# A minibinder against a four helix bundle protein

The target was a four helix bundle protein from the Microgenomates group.

Target sequence: MQKLVSGYRNLIVWKEAKKLTVLVYELTEKFPRSEDFALKGQMRRAAVSIMSQMAEGWLRRSSKDKLRYLEIAEGSLLELESQGEVAREVKYWNENDYLRFDSQRAKVGYLLFRYKSKIGR

Starting binder sequence: MSFFKRLFDNGKSDKEALDDYQKLVREVRKRAKKGESSESLVRLLMKKVGMSRSEAVSFLKGLKAEEKQ

In silico complex, binder last:
Amino acid sequence: MQKLVSGYRNLIVWKEAKKLTVLVYELTEKFPRSEDFALKGQMRRAAVSIMSQMAEGWLRRSSKDKLRYLEIAEGSLLELESQGEVAREVKYWNENDYLRFDSQRAKVGYLLFRYKSKIGR
Amino acid sequence: MSFFKRLFDNGKSDKEALDDYQKLVREVRKRAKKGESSESLVRLLMKKVGMSRSEAVSFLKGLKAEEKQ
Repeated sequence: MQKLVSGYRNLIVWKEAKKLTVLVYELTEKFPRSEDFALKGQMRRAAVSIMSQMAEGWLRRSSKDKLRYLEIAEGSLLELESQGEVAREVKYWNENDYLRFDSQRAKVGYLLFRYKSKIGR
Repeated sequence: MSFFKRLFDNGKSDKEALDDYQKLVREVRKRAKKGESSESLVRLLMKKVGMSRSEAVSFLKGLKAEEKQ
């Protein structure tokens, strides 16, 4: 019972994706209101999607199905990576903001790679 | 789910993954300080860790960002 209800929440990759999501919300708060339904909304949606897809995949019974959801999560992470580069290039983020974002993004990327590798064995 | 995968539930493999991340970060930074090129490091990650090329490039980019902080 406890494992099924909270299983994905114990995954280190999910915990780090949550930290990334919270960081994205923090760092996009200062975006101009013109971005509310553009870059800001898109980045927040991509970040939340990483977490949701991991939770969906965790509930699947087959490794093939689990990997399909984890690939969707990986796609959202790559989308977020590109969007973070835009935020830097248009000067919504200074260099320190971008470095905080991209270092946490890379950690999630590594952990997602490791989790996918474990499922695919 | 295999028996061994069930045995690693509840964070045992998670701790190993974090430990491996830290070791990998340290190794990559050591090689970069010795002058290894970004392409050489990409190939190392692909060969030794099993990353795809895109995964390796993204990983290195994030490490360079963290290093500059």

However plausible they may seem, the structures and binding effects described here were all computed, not measured.

## Step 1: K12N/E55Q

The paired edit K12N/E55Q gave a predicted gain over the starting design and became the current lead. In binder helix 4, Glu55 had sat close to the like-charged target Glu74, whereas the neutral Gln55 hydrogen-bonded to it. In helix 1, Asn12 made a backbone hydrogen bond to target Lys118, where Lys12 had lacked a lasting contact. Relief of charge repulsion was a plausible cause, but the two contributions could not be separated.

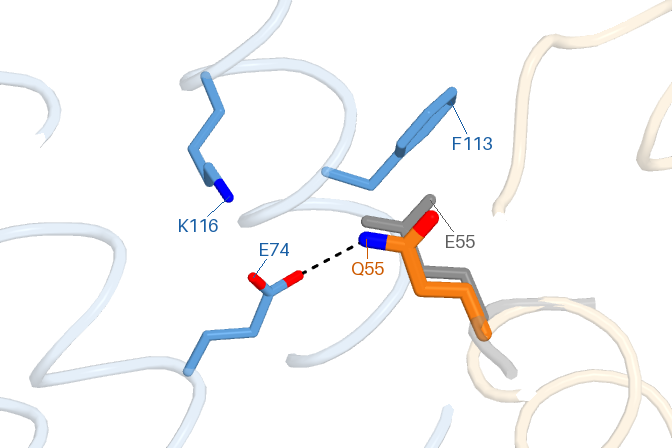
E55Q beside target Glu74, Phe113 and Lys116, with the old side chain in gray, the new one in orange and target residues in blue. Throughout, dashed lines are the polar contacts of just the one model drawn; only those that persist from model to model count as bonds in the text.

## Step 2: A17F

With A17F, predicted affinity increased greatly, and the edit was carried forward. Ala17, in binder helix 2, had only grazed target Tyr110 and Leu111. The phenyl ring lay against target Arg114, Tyr115 and Lys118, probably covering a surface that a methyl group could not reach. Although arginine and lysine have charged tips, their long hydrocarbon stems make good neighbours for a ring. Elsewhere, binder Ser58 gained a hydrogen bond to target Arg105, and binder Gln69 settled against target Arg100.

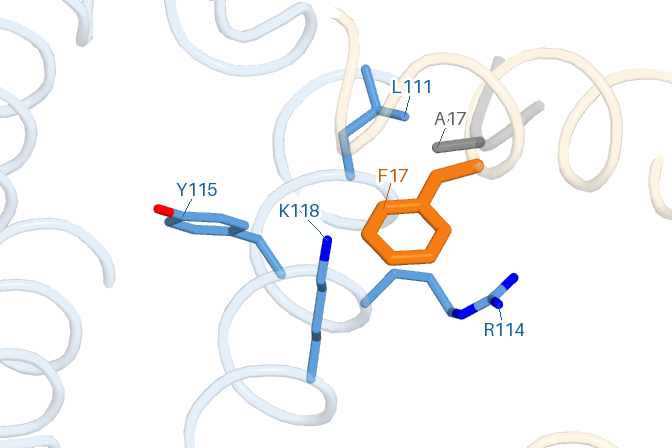
A17F with target Leu111, Arg114, Tyr115 and Lys118.

## Step 3: K15R/F59H

K15R/F59H underperformed the current lead in silico and was dropped. In binder helix 4, Phe59 had rested against target Tyr110, but the smaller, more polar histidine merely brushed target Arg105 and Ala106. Binder Met51 also lost contact with that tyrosine. Arg15, in helix 2, made fuller contact with target Ile12 than lysine had, so the disturbed aromatic packing seemed the likelier cause.

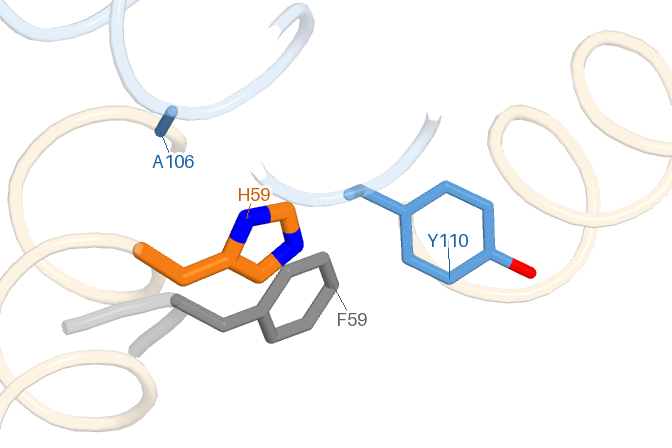
F59H with target Ala106 and Tyr110.

## Step 4: E16Q

The single edit E16Q brought a predicted loss and was not kept. Neither side chain at this helix 2 position held a stable contact with the target, so there was no direct explanation. Farther away, binder Ser58 lost a hydrogen bond to target Arg105, and binder Gln69 loosened its hold on target Leu99 and Arg100.

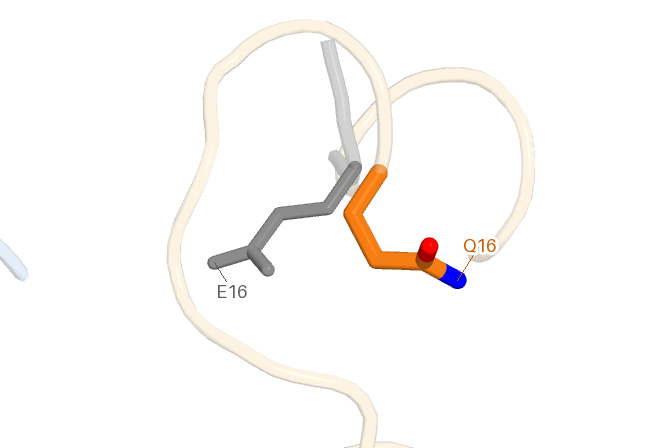
E16Q, with no target residue near enough to be drawn.

## Step 5: K15I/F17V/Q55F

Under K15I/F17V/Q55F, the modelled interface deteriorated sharply, and the current lead stood. Binder Val17 still met target Arg114 but fell short of Tyr115 and Lys118. Binder Phe55 lay against target Gly109 and Phe113 at the cost of the hydrogen bond to Glu74, while binder Ile15 had no persistent partner. Hydrophobic side chains were apparently no substitute for reach and polar pairing, though the loss could not be assigned to one edit.

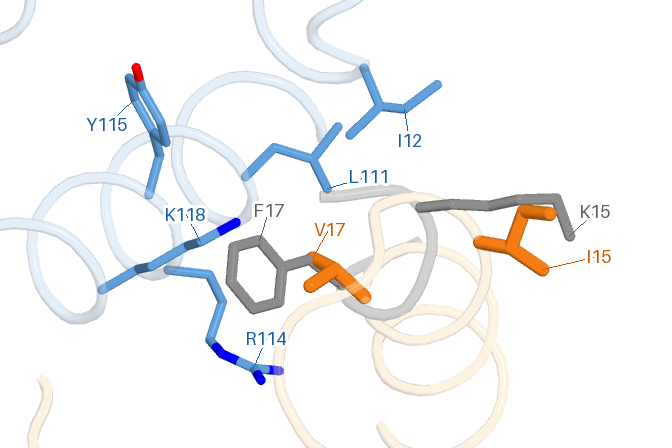
F17V and K15I with target Ile12, Leu111, Arg114, Tyr115 and Lys118.

## Step 6: V49R/S58E/Q69F

V49R/S58E/Q69F produced a large predicted loss and was discarded. In binder helix 4, Ser58 had hydrogen-bonded to both Glu81 and Arg105 of the target. Glutamate formed a salt bridge with the arginine but pressed its charge against the acid, whereas a hydroxyl can serve both neighbours.

In binder helix 3, Arg49 traded valine's packing against target Phe113 for a hydrogen bond to Tyr110, and approached the positive target Arg114. At the binder's tail, Phe69 gave up hydrogen bonds to target Leu99 and Ser103. Any of these changes may have contributed.

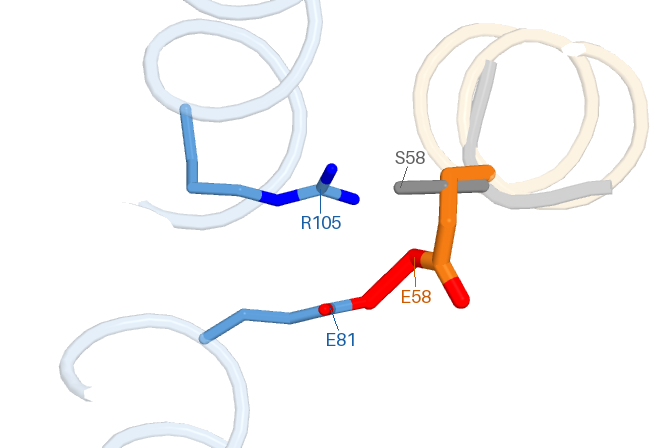
S58E with target Glu81 and Arg105.

## Step 7: F17V/A65F/Q69F

For F17V/A65F/Q69F, predicted affinity decreased, and none of the edits was retained. Binder Val17 again kept only target Arg114 from the ring's former partners, and binder Phe69 had no lasting contact. Phe65, in helix 4, spread across target Arg88, Tyr98 and Leu99, but any benefit from that packing appeared too small to offset the other changes.

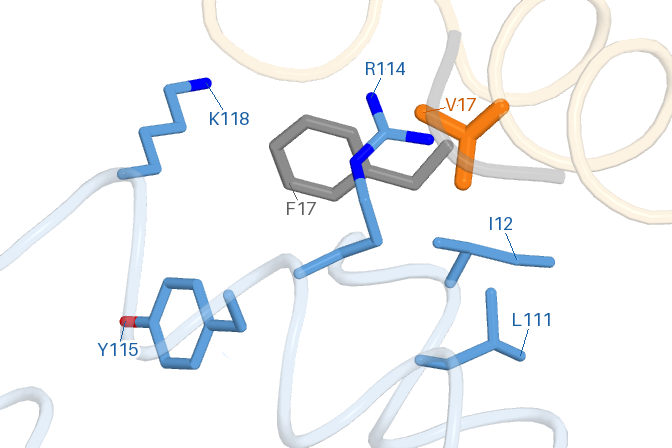
F17V with target Ile12, Leu111, Arg114, Tyr115 and Lys118.

## Step 8: L24S/F59R/G62A

L24S/F59R/G62A underperformed by a wide margin in silico and was set aside. Binder Leu24, in helix 2, and Phe59 had both leaned on target Tyr110. Ser24 no longer reached it, and Arg59 hydrogen-bonded to target Ser103 instead. In binder helix 4, Gly62 had skimmed target Asp102, Ser103, Arg105 and Ala106, perhaps leaving little room for a methyl group.

The whole binder shifted, placing its Ala62 against target Leu99 and pulling its Val49 and Met51 off target Phe113. Lost nonpolar packing and crowding at position 62 were both possible causes.

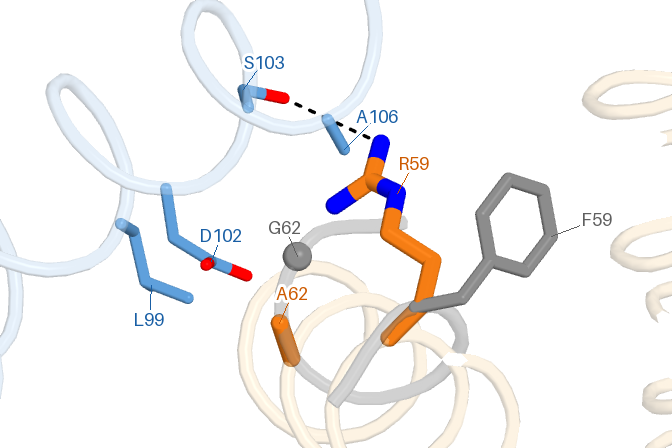
F59R and G62A with target Leu99, Asp102, Ser103 and Ala106, the old binder superimposed on the new pose.

## Step 9: K15L/Y21F/Q69H

The combination K15L/Y21F/Q69H resulted in a predicted loss, leaving the current lead in place. In binder helix 2, Phe21 preserved the tyrosine's packing against target Lys107 and Tyr110, and Leu15 met target Ile12. Binder His69, however, kept none of glutamine's contacts with target Leu99, Arg100 and Ser103. This was the most visible cost, although it was not tested alone.

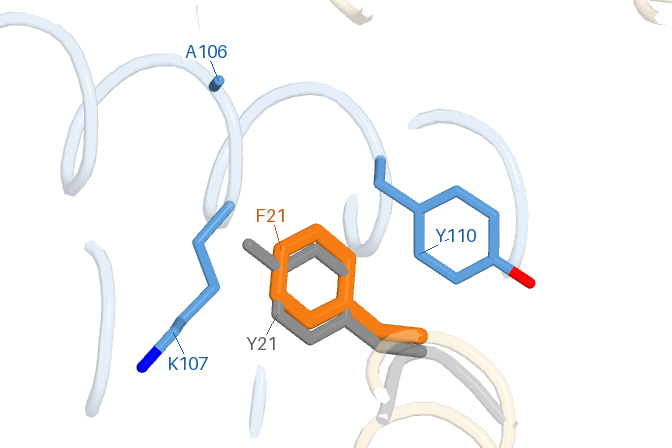
Y21F with target Ala106, Lys107 and Tyr110.

## Step 10: K61D

After the charge reversal K61D, the modelled interface deteriorated, so lysine stayed. Lys61, in binder helix 4, had formed salt bridges with target Glu81, Glu85 and Asp102 and a hydrogen bond with Tyr98, despite lying near target Arg105. Aspartate paired with that arginine but faced like charges at Glu81 and Asp102. This patch seemed to behave as an acidic site overall, even with a basic residue in it.

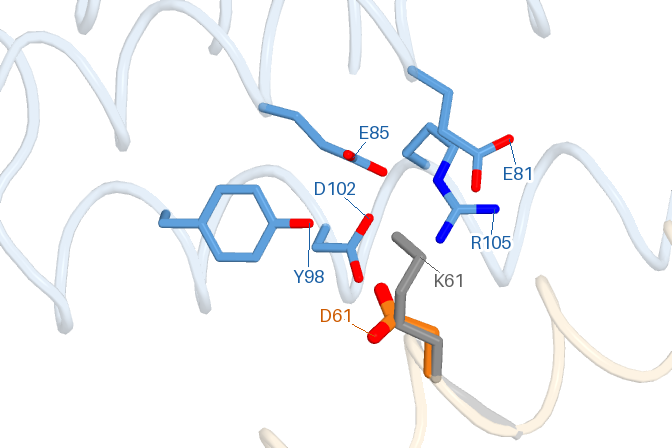
K61D with target Glu81, Glu85, Tyr98, Asp102 and Arg105.

## Step 11: F8R/Y21F/E66A

F8R/Y21F/E66A left predicted affinity essentially unchanged and was not adopted. Position 8, in binder helix 1, had no stable target contact before or after, and binder Phe21 kept the ring's usual partners. In helix 4, Ala66 only grazed target Ser103, against which glutamate had rested. Unless opposing effects cancelled, neither the hydroxyl of binder Tyr21 nor the long side chain at position 66 mattered much.

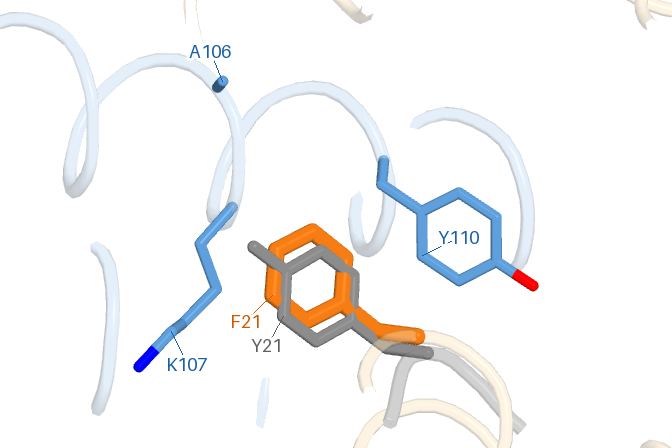
Y21F beside target Ala106, Lys107 and Tyr110.

## Step 12: F8R/K15E/S54R

F8R/K15E/S54R outperformed the current lead in silico and replaced it. In binder helix 4, Ser54 had made no lasting contact, whereas the longer arginine lay against target Leu78, presumably using its hydrocarbon stem. Binder Arg8 had no regular partner, and Glu15, like the lysine before it, just brushed target Ile12. Binder Asn10 also gained a backbone hydrogen bond to target Lys118. The added reach at position 54 was an attractive explanation, but the credit belonged to the edits as a group.

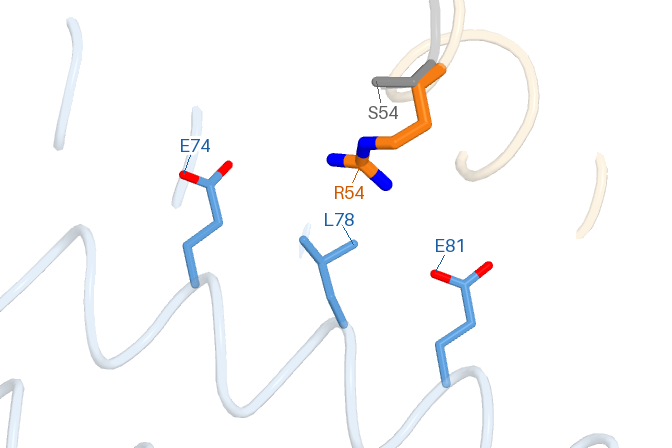
S54R with target Glu74, Leu78 and Glu81.

## Step 13: K5R/K61R/E66R

With K5R/K61R/E66R, predicted affinity decreased steeply, and the edits were rejected. Binder Arg61 kept the salt bridge to target Glu85 but lost lysine's links to Glu81, Asp102 and Tyr98. Its broad guanidinium group may have fitted less well than a compact ammonium group of the same charge. Binder Arg66 still met target Ser103, and Arg5, in helix 1, made no sustained contact. Backbone hydrogen bonds to target Val13 and Lys118 also disappeared, so the damage extended beyond one site.

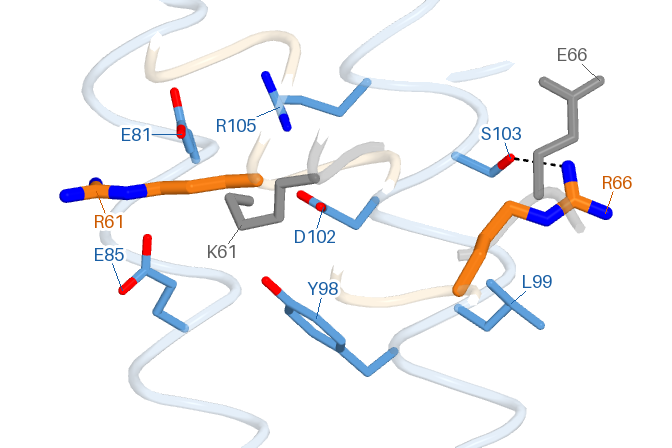
K61R and E66R with target Glu81, Glu85, Tyr98, Leu99, Asp102, Ser103 and Arg105.

## Step 14: S58T

S58T caused a large predicted loss, and serine was retained. Binder Thr58 preserved the backbone hydrogen bond to target Arg105 and pressed against target Glu81, but the side-chain hydrogen bonds to both were gone. The extra methyl group probably kept the hydroxyl from taking up the position that served these partners. Because the edit came alone, it showed how sensitive this position was in the model.

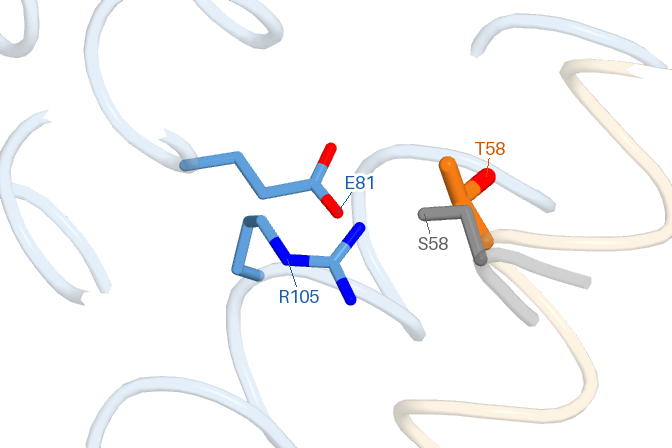
S58T with target Glu81 and Arg105.

## Step 15: L7I/Y21F/V49E

L7I/Y21F/V49E performed about as well in silico as the current lead, which was kept. Position 7, in binder helix 1, remained without a stable contact, and Phe21 again lay against target Lys107 and Tyr110. Binder Glu49 only skimmed target Tyr110 and Phe113. Valine's packing against the latter therefore appeared dispensable, although compensation by the other edits could not be excluded.

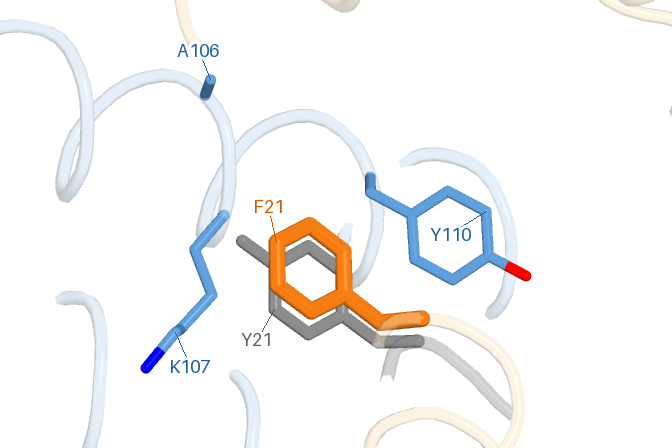
Y21F near target Ala106, Lys107 and Tyr110.

## Step 16: L18D

L18D decreased predicted affinity and was not carried forward. In binder helix 2, Asp18 maintained leucine's contact with target Ile12 and added a salt bridge to target Lys107, so the contacts alone did not explain the result. Possibly, stripping water from a carboxylate beside a nonpolar side chain cost more than the ion pair returned.

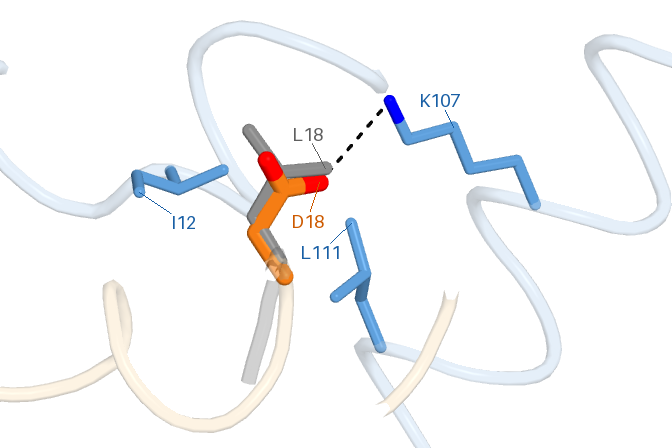
L18D with target Ile12, Lys107 and Leu111.

## Step 17: D20E

D20E brought neither a clear predicted gain nor a loss, and aspartate stayed. In binder helix 2, either acid formed a salt bridge with target Arg114. The longer glutamate exchanged packing against that arginine for a hydrogen bond to target Tyr110, while binder Asn10 lost its backbone bond to target Lys118. The site seemed to accept either length of acidic side chain.

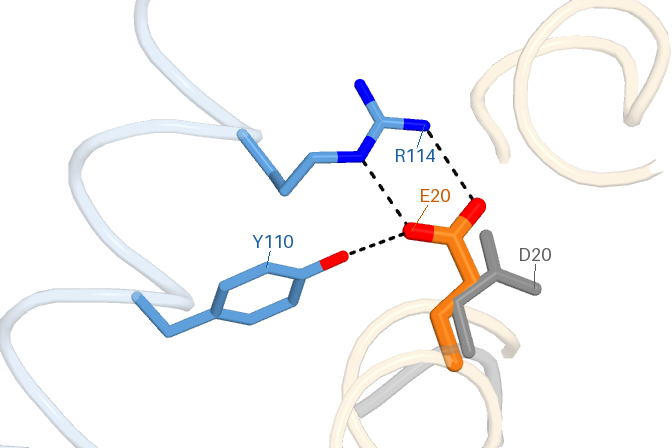
D20E with target Tyr110 and Arg114.

## Step 18: Y21F/K48E

Y21F/K48E underperformed in silico, so the current lead was unchanged. Binder Phe21 retained the ring's contacts, and position 48, in helix 3, had no lasting partner with either charge. Neither site accounted directly for the outcome. Elsewhere, backbone hydrogen bonding to target Lys118 moved from binder Asn10 and Ser13 to Asn12, and binder Asp14 lost its bond to the backbone of target Val13, suggesting an indirect effect.

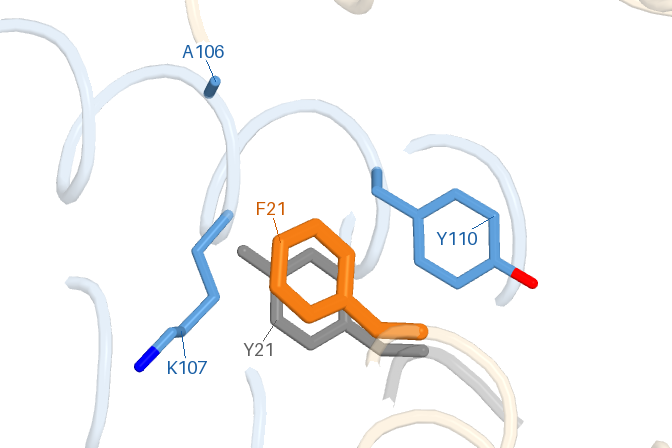
Y21F alongside target Ala106, Lys107 and Tyr110.

## Step 19: N12Q/S58F

With N12Q/S58F, the modelled interface deteriorated severely, and both edits were dropped. Binder Phe58 covered target Leu78, Glu81 and Arg105 but could not supply serine's side-chain hydrogen bonds. Binder Asn12, which by then rested against target Trp58, gave way to a glutamine bonded to target Arg114, and nearby backbone bonds to target Val13 and Lys118 were lost. The result agreed with the other replacements of Ser58, though N12Q may have shared the blame.

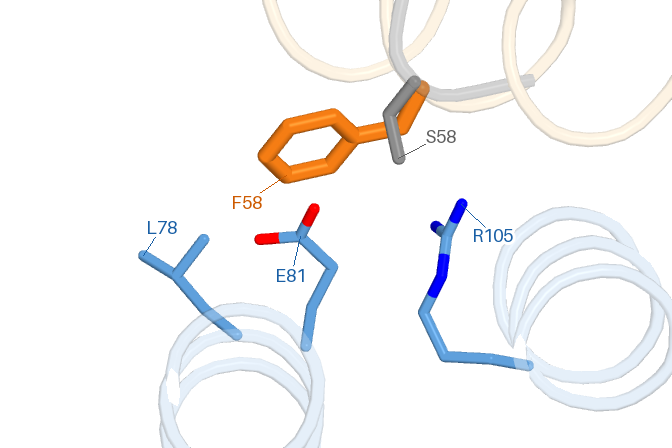
S58F with target Leu78, Glu81 and Arg105.

## The final design and the target's preferences

The best design was the one from step 12. It carried F8R/K12N/K15E/A17F/S54R/E55Q and far outperformed the starting binder in silico, with a confidently predicted interface.

Final binder sequence: MSFFKRLRDNGNSDEEFLDDYQKLVREVRKRAKKGESSESLVRLLMKKVGMSRRQAVSFLKGLKAEEKQ

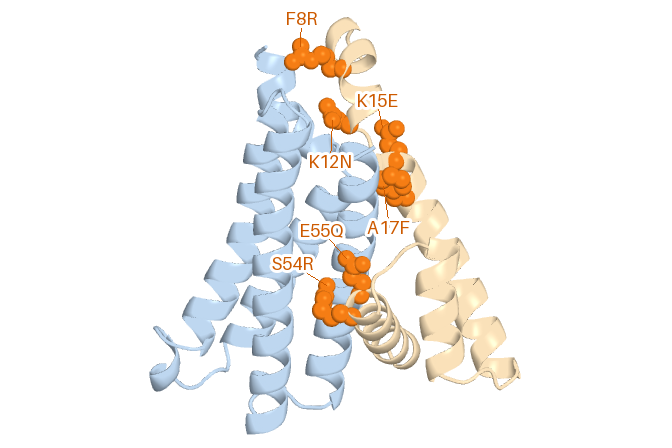
The final complex, with the target in pale blue, the binder in pale orange and side chains that differ from the start as orange spheres.

Binder helices 2 and 4 carried most of the interface. The predictions favored a large aromatic side chain at binder position 17, against target Arg114, Tyr115 and Lys118, and this was the only gain traced to a single edit. They also favored keeping binder Tyr21, Leu24, Met51 and Phe59 around target Tyr110, although that evidence came from combined edits and phenylalanine was sometimes tolerated at 21. Leucine was preferred to aspartate at 18, beside target Ile12, while either acid served at 20, opposite target Arg114.

Along helix 4, the predictions favored precise polar matches: serine at 58 between target Glu81 and Arg105, and lysine at 61 among target Glu81, Glu85 and Asp102. A neutral amide at 55, facing target Glu74, and arginine at 54, reaching target Leu78, each belonged to a favorable combination. The changes to avoid, by these predictions, were enlarging binder Ser58, reversing the charge of Lys61, shrinking Phe17 and placing polar side chains at 24 or 59. Even conservative replacements deserved caution where a side chain served several polar partners at once.